How does a small helical protein hold on to a surface that is both greasy and charged? Our target, an anti-sigma factor antagonist from Streptomycetaceae, presents hydrophobic side chains on its helices beside loops rich in carboxylates. Covering the first kind of surface is generally favorable, while taking water away from the second has a cost.

Here is the target sequence: MGRGGDDSARPVEVAVRRSGGAMVLAVRGELDLDSFEPLRAALSEAVRQDASLVVVDMSQVTFCDSSTMNVLLRADADLGPGRLRIAAPSPFVARLFGLVGLQMVLPLRDTVEEALAGSEDLA

We start from this 68-residue minibinder: SLIERAGEAANSPNPEKELKKFEREVYRLIKEAKREGDEEELKYALEALEHIFVYLFELMMERRRRNQ

The predicted pose of the binder on its target:
């Protein structure tokens, strides 16, 4: 018997770690209509924990779609201003976010280090 | 063209529904182009996705303002 059938899509994985008072959500895979739920669940948990800063590390994300944007915007609204940042989007993802002006709502940073920088000074 | 279809969906009576439906179709085209190694079609489909993203983001932000 094969592993859960041969037509299964690759799952998105989210690894959660703490960095000081911040939570870093490292996402791996292709974020699309069928695969974004692990990210949504991790963001929902960060909201439940009232995290002072959440950084979504997109360095291992190869695609995203409008469902991903909606999930990020909902989490931003639930956390409150200044508590959600996006790190290391691929050139393609960064271009999509730039075209819509997402950086006017959610800070975009080239690296997780940059996304974490200065967050403790805002407390 | 795909870009024109994105604009037509955005101007439809139910733009969010039509844009999301078309986004799903464009993703299918992207996956097919990648499987076939059709780089021109992949570039074209990705450009259409960019237009869809702009329209959908505007609708999402409009909904957030109405609900606040």
């Amino acid at each position: 018997m094969g592993r859960g059938g041969d037509d299964s899509a690759r799952p998105v994985e989210v690894a959660v770690r703490r960095s000081g008072g911040a939570m870093v959500l490292a996402v791996r895979g292709e974020l699309d209509l069928d695969s974004f739920e692990p990210l949504r669940a991790a963001l929902s948990e960060a909201v439940r924990q009232d995290a002072s800063l959440v950084v979504v590390d997109m360095s291992q994300v190869t695609f995203c779609d409008s469902s991903t944007m909606n999930v990020l915007l909902r989490a931003d609204a639930d956390l409150g201003p200044g508590r959600l940042r996006i790190a290391a989007p691929s050139p393609f993802v960064a271009r999509l976010f730039g075209l819509v002006g997402l950086q006017m709502v959610l800070p975009l940073r080239d690296t997780v280090e940059e996304a974490l920088a200065g967050s403790e000074d805002l407390a | 063209s795909l870009i024109e279809r994105a604009g037509e969906a955005a101007n439809s009576p139910n733009p969010e529904k039509e844009l999301k439906k078309f986004e799903r179709e464009v993703y299918r085209l992207i996956k097919e182009a990648k499987r076939e190694g059709d780089e021109e079609e992949l570039k074209y489909a990705l450009e259409a996705l960019e237009h869809i993203f702009v329209y959908l983001f505007e609708l999402m932000m409009e909904r957030r303002r109405r609900n606040q």

Every structure and every change in binding here is a computational prediction, not an experimental observation.

The binder meets the target with its second and third helices. Each design makes one or more swaps in the running best, which at first is the starting binder, and is compared with it.

## Design 1: F57A

We begin on helix 3, where the binder's Phe57 rests against the target's Met69, Val100 and Leu102. With alanine there, the design is predicted to bind more weakly. No reliable bound structure emerges, but a methyl group probably leaves bare much of the hydrophobic patch that the ring covers.

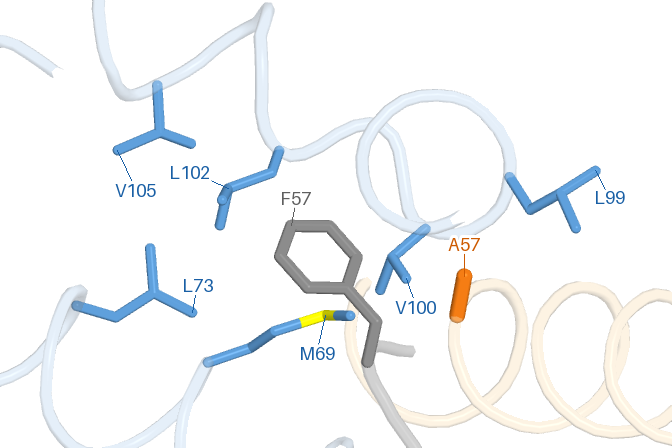
F57A, with the old side chain in gray, the new one in orange and target residues, including Met69, Val100 and Leu102, in blue. Throughout, dashed lines are the polar contacts of just the one model drawn; the text counts only contacts that most of the models share.

## Design 2: F53D+M60I+M61I

All three swaps lie on helix 3. Phe53 touches the target's Asp65, Met69 and Leu96, Met60 meets target Ser66, Met69 and Asn70, and Met61 only grazes target Leu73 and Val105.

This combination is predicted to bind more weakly, and its placement is uncertain. Putting a carboxylate beside the target's Asp65 is a plausible cost, though we cannot separate it from the loss of the two methionines.

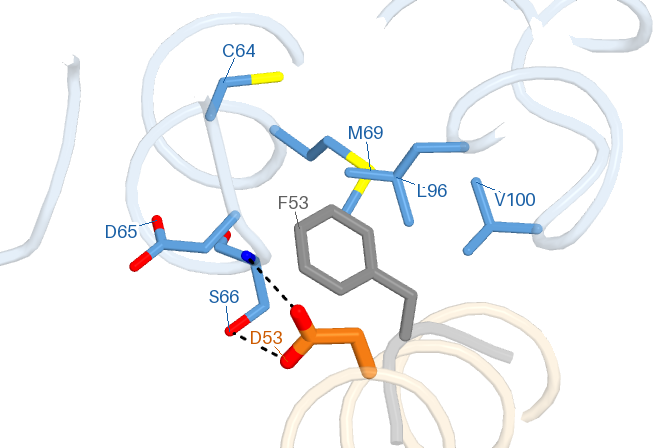
F53D among target residues Asp65, Ser66, Met69 and Leu96.

## Design 3: F57I

We return to Phe57 and its patch of target Met69, Val100 and Leu102, now with isoleucine. The prediction is that it binds more weakly, with no dependable geometry to inspect. Taken with the alanine result, this suggests that hydrophobicity is not enough, and that the ring's reach or flat shape matters.

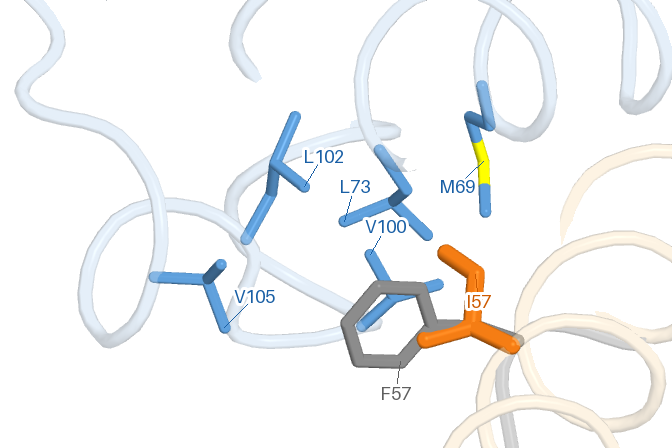
F57I laid onto the earlier design's pose, beside target Met69, Val100 and Leu102.

## Design 4: E23R+E50L+F53V

On helix 2, Glu23 hydrogen-bonds to the side chain and backbone of the target's Ser66, close to the like charge of target Asp65. On helix 3, Glu50 forms a salt bridge with target Arg95 and touches Leu99, while Phe53 covers target Asp65, Met69 and Leu96.

The variant is predicted to bind more weakly, so the starting binder remains the running best. Its position on the target is unresolved. Removing two polar anchors and shrinking a ring could each contribute.

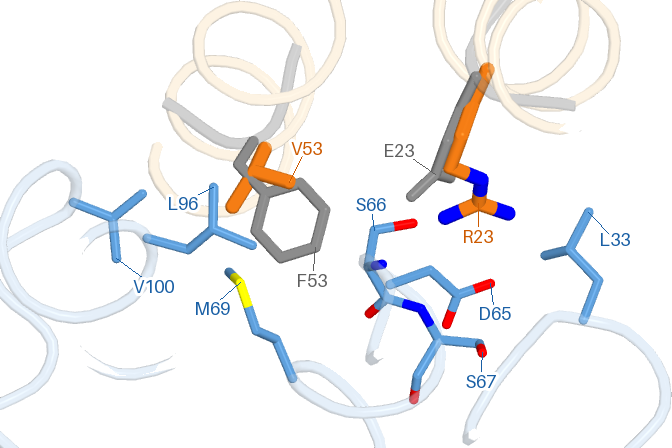
F53V and E23R laid onto the earlier design's pose, near target Asp65, Ser66, Met69 and Leu96.

## Design 5: G7R+L49F+M60I

Gly7, on helix 1, has no lasting contact with the target. On helix 3, Leu49 touches the target's Phe92, and Met60 lies against target Ser66, Met69 and Asn70.

This design is predicted to bind far more tightly, and all three swaps enter the running best. Phe49 lies against target Phe63, Asp65 and Leu96, Ile60 keeps only target Asn70, and Arg7 finds no steady partner. Elsewhere, the binder's Tyr27 gains a hydrogen bond to target Glu30 and its Phe53 reaches target Val100, while its Arg64 loses a salt bridge to target Asp76. The new ring, spanning a target loop and helix, is the likeliest source of the gain, but this design does not isolate it.

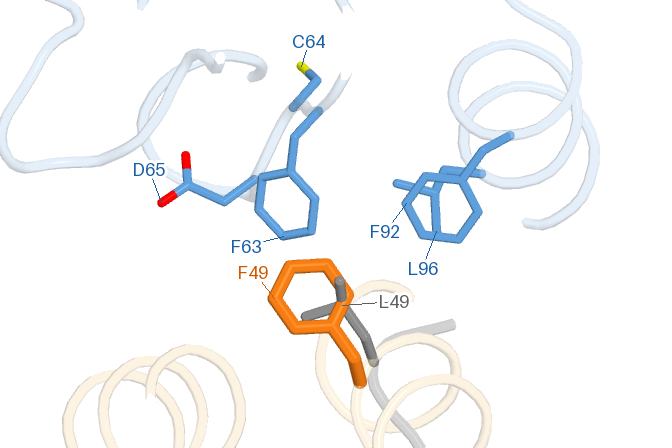
L49F with target residues Phe63, Asp65, Phe92 and Leu96.

## Design 6: K34R+F49L+E50W

Lys34, on helix 2, has no steady partner at this stage. Phe49 sits against target Phe63, Asp65 and Leu96, and the binder's Glu50 pairs with target Arg95 and touches Leu99.

With these swaps the binder is predicted to bind far more weakly, and it cannot be placed with confidence. That fits a need for the ring at 49, although trading a salt bridge for a bulky tryptophan could matter as much.

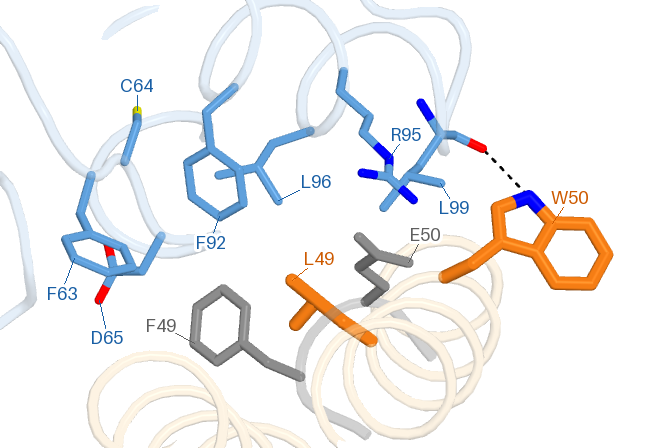
F49L and E50W beside target Phe63, Arg95, Leu96 and Leu99.

## Design 7: R24K

Arg24, on helix 2, forms a salt bridge with the target's Asp34. Lysine leaves predicted binding about the same, and the running best keeps arginine. The bridge survives, and the binder's Ile60 picks up target Ser66. Either positive side chain seems able to serve here.

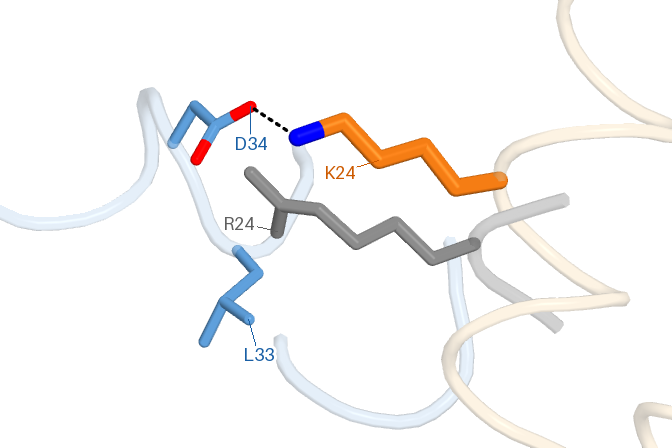
R24K next to target Leu33 and Asp34.

## Design 8: E23L+F53Y+I60T

Glu23 holds its hydrogen bonds to target Ser66. The binder's Phe53 is now surrounded by target Asp65, Ser66, Met69, Leu96, Phe97 and Val100, and its Ile60 touches target Asn70.

The result is predicted to bind far more weakly, without a trustworthy structure. Leucine cannot make the glutamate's hydrogen bonds, which offers one explanation, but the other two swaps may share the cost.

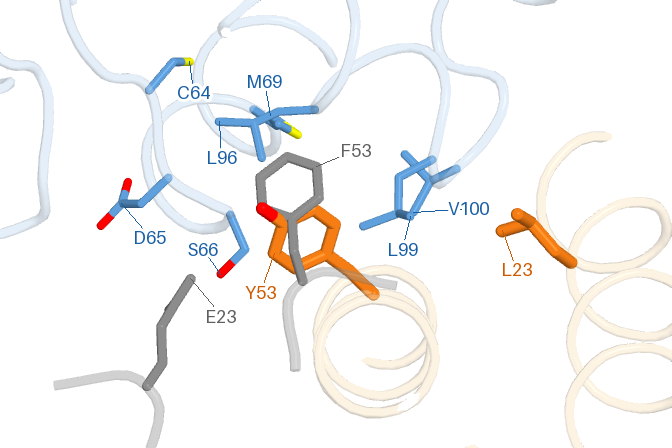
F53Y and E23L with target Asp65, Ser66, Met69 and Leu96.

## Design 9: E23Y

Here only Glu23 changes, the residue that bonds to target Ser66 despite the nearby charge of target Asp65. The tyrosine variant is predicted to bind far more weakly. We have no reliable view of its contacts, but we can infer that easing the charge repulsion does not pay for losing glutamate's fit to the serine, or for accommodating a large ring.

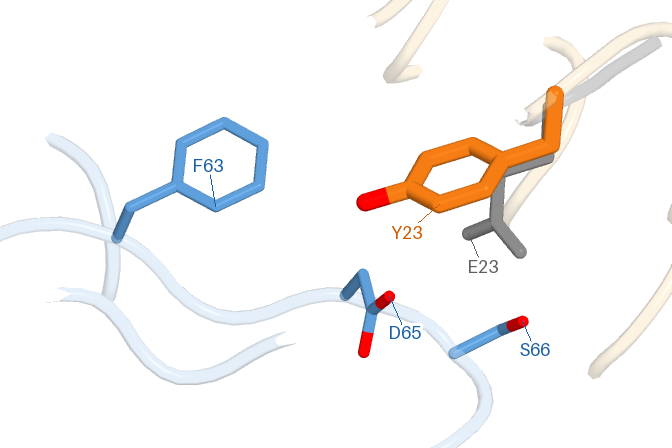
E23Y laid onto the earlier design's pose, near target Phe63, Asp65 and Ser66.

## Design 10: F53Y

This swap adds a hydroxyl to Phe53, nestled among target Asp65, Ser66, Met69, Leu96, Phe97 and Val100. Predicted binding is essentially unchanged, and the swap is not kept. Tyr53 hydrogen-bonds to the backbone of target Cys64 and retains all those neighbors except Phe97. The new bond may just repay the cost of burying a polar group.

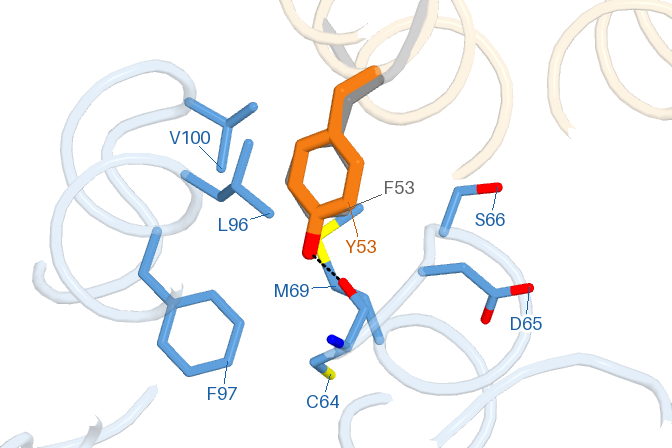
F53Y among target Cys64, Asp65, Met69, Leu96 and Phe97.

## Design 11: Y27R

Tyr27, on helix 2, leans on the target's Phe63 and hydrogen-bonds to its Glu30. With arginine, the design is predicted to bind far more tightly and becomes the running best.

Arg27 still lies against target Phe63 and forms salt bridges with both target Glu30 and Asp32. Along the same helix, the binder's Ile30 meets target Phe63, and its Lys31 touches target Ser8 and pairs with Asp32. This single swap earns the credit, probably because arginine preserves the packing while bringing a broad, positive group to an acidic loop.

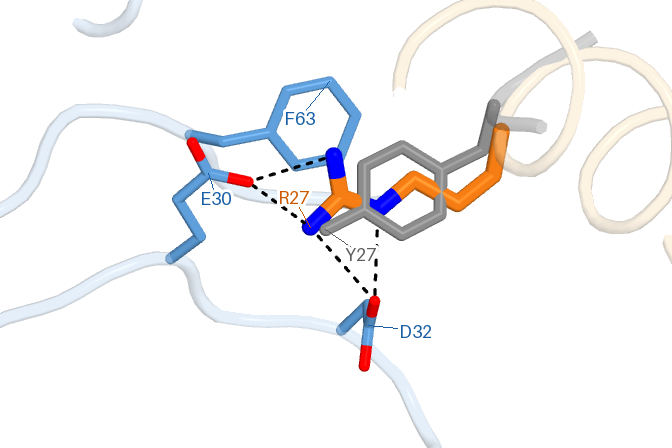
Y27R with target Glu30, Asp32 and Phe63.

## Design 12: R24N+K34R+F53Y

In the new running best, Arg24 touches target Leu33 and pairs with target Asp34, Lys34 pairs with target Glu30, and Phe53 occupies its largely hydrophobic niche.

Together, the swaps give a binder predicted to bind far more weakly. Asn24 has no steady contact, Arg34 only brushes target Thr62, and Tyr53 again bonds to the backbone of target Cys64. The binder's Arg27 also loses its bridge to target Glu30. Since F53Y alone is neutral in the earlier background, the thinning of the salt bridges is the more likely cause.

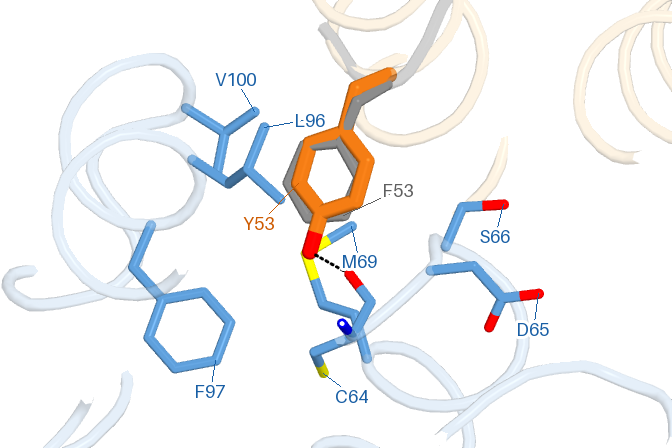
F53Y beside target Cys64, Ser66, Met69 and Val100.

## Design 13: E23Y+R24K+E50R

Three charged binder residues change: Glu23, bonded to target Ser66; Arg24, paired with target Asp34; and Glu50, which bridges to target Arg95 and lies along Leu96 and Leu99.

This one is predicted to bind far more weakly, and no convincing complex results. E23Y alone has a similarly large effect, so we learn little about Arg50, even though it might repel the target's Arg95.

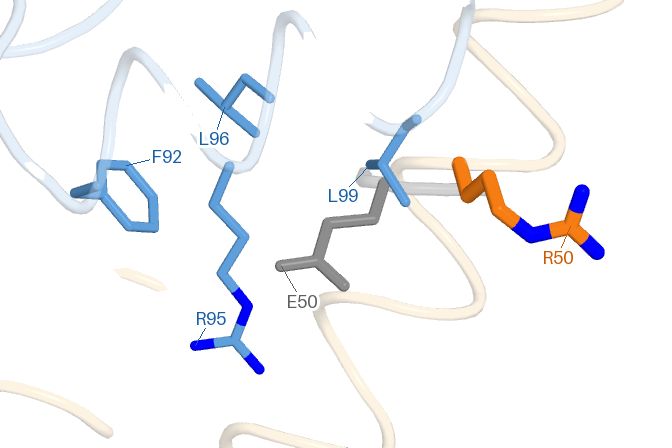
E50R near target Phe92, Arg95, Leu96 and Leu99.

## Design 14: E23K+R27M+L46R

Glu23 bonds to target Ser66, Arg27 bridges target Glu30 and Asp32, and Leu46, on helix 3, touches target Phe92. The design carrying all three swaps is predicted to bind far more weakly.

Lys23 makes a salt bridge with target Asp65 but gives up the serine. Met27 keeps only target Phe63, and Arg46 still touches target Phe92. The binder's Lys31 shifts from target Asp32 to Glu30, and its Lys34 loses its bridge. The new charge pairing apparently cannot replace the polar contacts surrendered along helix 2.

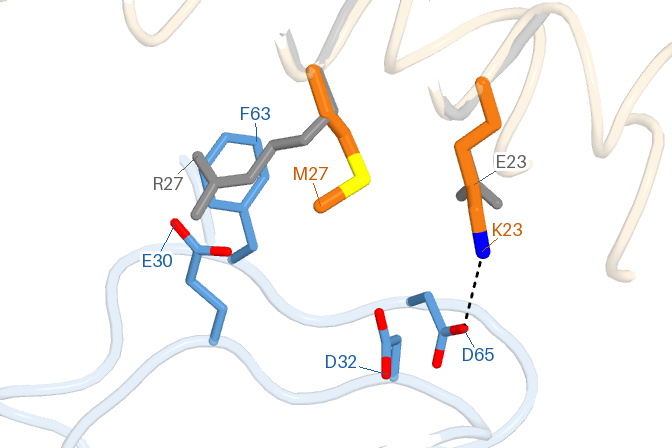
R27M and E23K, with the old binder laid onto the new pose, near target Glu30, Asp32, Phe63 and Asp65.

## Design 15: R27K

Arg27, resting on target Phe63 and paired with target Glu30 and Asp32, becomes lysine. The binder is predicted to bind more weakly, so arginine stays.

Lys27 keeps both bridges and the contact with the ring. However, the binder's Ile30 leaves target Phe63, and its Lys31 trades target Ser8 and Asp32 for Glu30. Charge seems to be only part of the story: arginine's flat guanidinium may seat this stretch of helix better.

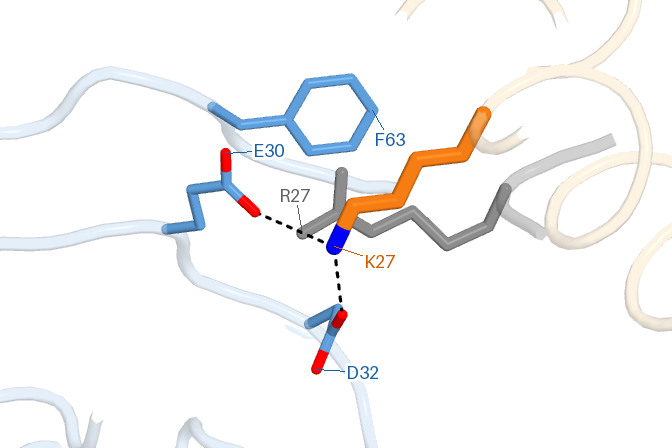
R27K beside target Glu30, Asp32 and Phe63.

## Design 16: E23K+R24K+L46K

Lysines replace Glu23, the partner of target Ser66; Arg24, which meets target Leu33 and Asp34; and Leu46, which rests on target Phe92. The variant is predicted to bind far more weakly.

Lys23 pairs with target Asp65, Lys24 with target Asp34, and Lys46 still reaches target Phe92. Yet the serine hydrogen bonds vanish, along with the bridges from the binder's Lys31 and Lys34. Position 23 is the natural suspect, although both designs with E23K also put a charge at 46.

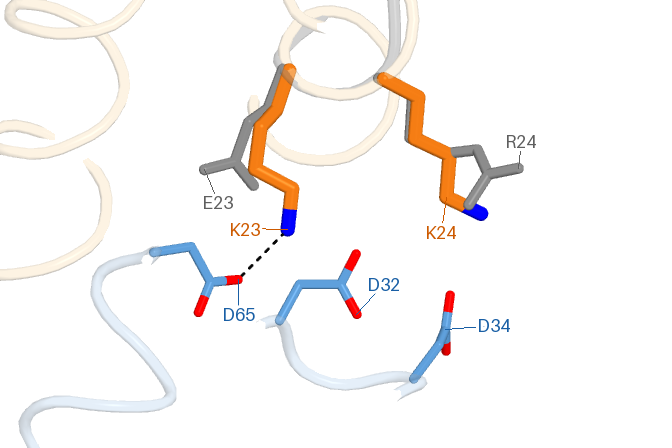
E23K and R24K, with the old binder laid onto the new pose, near target Asp32, Asp34 and Asp65.

## Design 17: F53D

Phe53 spans the target from Asp65 and Ser66 to Met69, Leu96, Phe97 and Val100. Aspartate in its place is predicted to make the design bind more weakly.

Asp53 touches only target Asp65 and Ser66, bonding to the serine's backbone, while the binder's Glu23 loses its own bonds to that serine. Lost hydrophobic contact and an extra negative charge beside an aspartate probably both count against it.

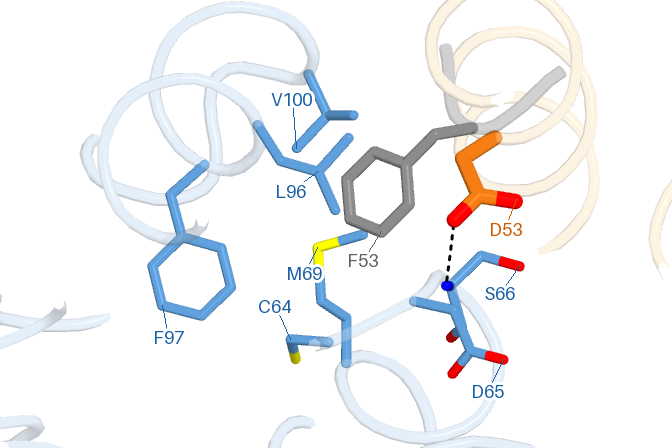
F53D with target Asp65, Ser66, Met69, Leu96 and Val100.

## Design 18: F49Y

Phe49 lies against target Phe63, Asp65 and Leu96. With tyrosine, the design is predicted to bind about as tightly, and the running best stands. Tyr49 keeps those neighbors and adds target Phe92, while small packing contacts shift farther along helix 3. The site appears to accept either ring.

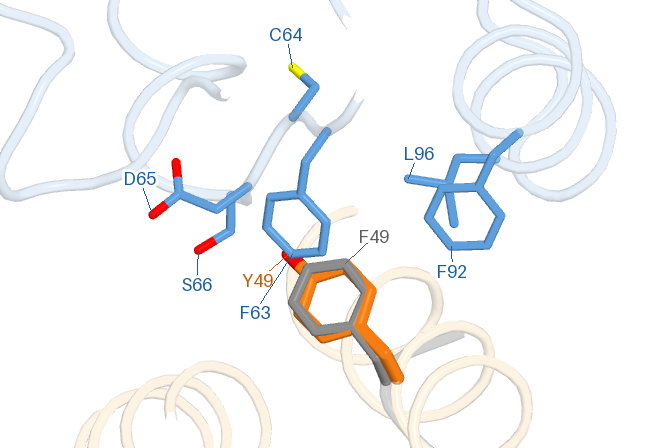
F49Y among target Phe63, Asp65, Phe92 and Leu96.

## Design 19: F49Y+F53Q+E62K

Phe49 and Phe53 share target Asp65 and Leu96, the first also reaching target Phe63 and the second the patch around target Met69. Glu62, also on helix 3, makes no steady contact. Predicted binding comes out about level, and none of the swaps is carried forward.

Tyr49 touches target Phe63 and Phe92 and bonds to the backbone of target Cys64. Gln53 lies against target Asp65 and Leu96 and takes over the hydrogen bonds to target Ser66 from the binder's Glu23. In this company, a neutral polar residue at 53 may make up in hydrogen bonding what it loses in packing.

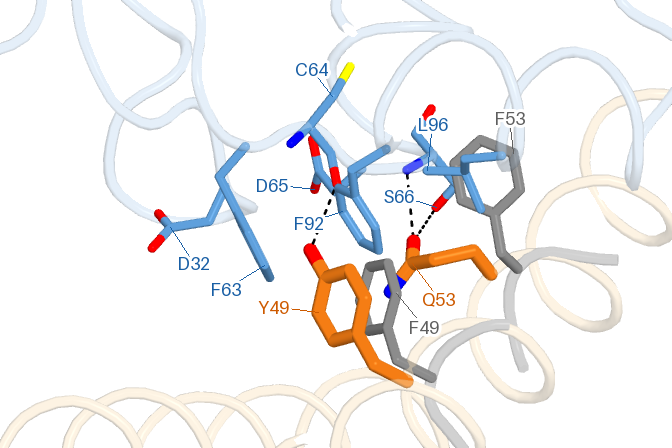
F53Q and F49Y with target Phe63, Cys64, Ser66, Phe92 and Leu96.

## What the target asks of a binder

The overall best is design 11, which carries G7R+Y27R+L49F+M60I. It is predicted to bind far more tightly than the starting binder, and its interface is modelled with confidence.

Its sequence is: SLIERAREAANSPNPEKELKKFEREVRRLIKEAKREGDEEELKYALEAFEHIFVYLFELIMERRRRNQ

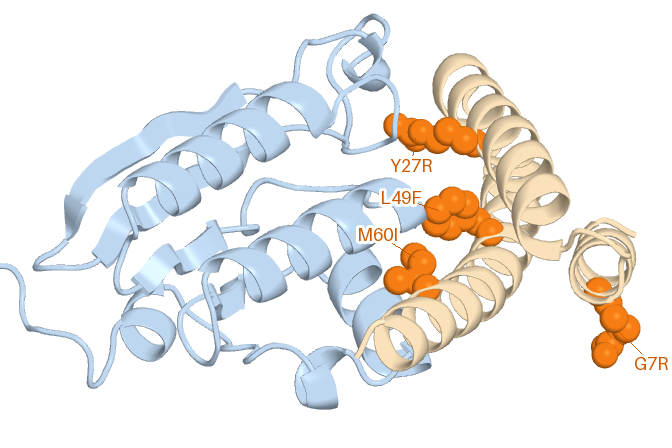
The whole final complex, with the target in pale blue, the binder in pale orange and the side chains that differ from the start as orange spheres.

On helix 2, the predictions favor positive side chains facing the target's Glu30, Asp32 and Asp34. The clearest case is arginine at binder position 27, which does better than tyrosine or lysine. Position 24 accepts arginine or lysine, and the binder's Lys31 and Lys34 complete the network. The exception is Glu23, which hydrogen-bonds to target Ser66. Its closeness to target Asp65 makes it look like something to repair, yet every design that replaces it is predicted to bind more weakly, though only tyrosine is tested alone.

On helix 3, the predictions favor aromatic rings over the hydrophobic surface: phenylalanine at 57, and phenylalanine or tyrosine at 49 and 53. The advantage over leucine at 49 is inferred from combined swaps, and glutamine at 53 is tolerated in one design alongside Tyr49. At the edges, the best design keeps Leu46 on target Phe92, Glu50 paired with target Arg95, and Arg64 paired with target Asp76, though none is tested separately.

The predictions advise against smaller aliphatic side chains at 57, a negative charge at 53, stripping positive charge from opposite the acidic loop, and leaving the target's Ser66 without a hydrogen-bonding partner.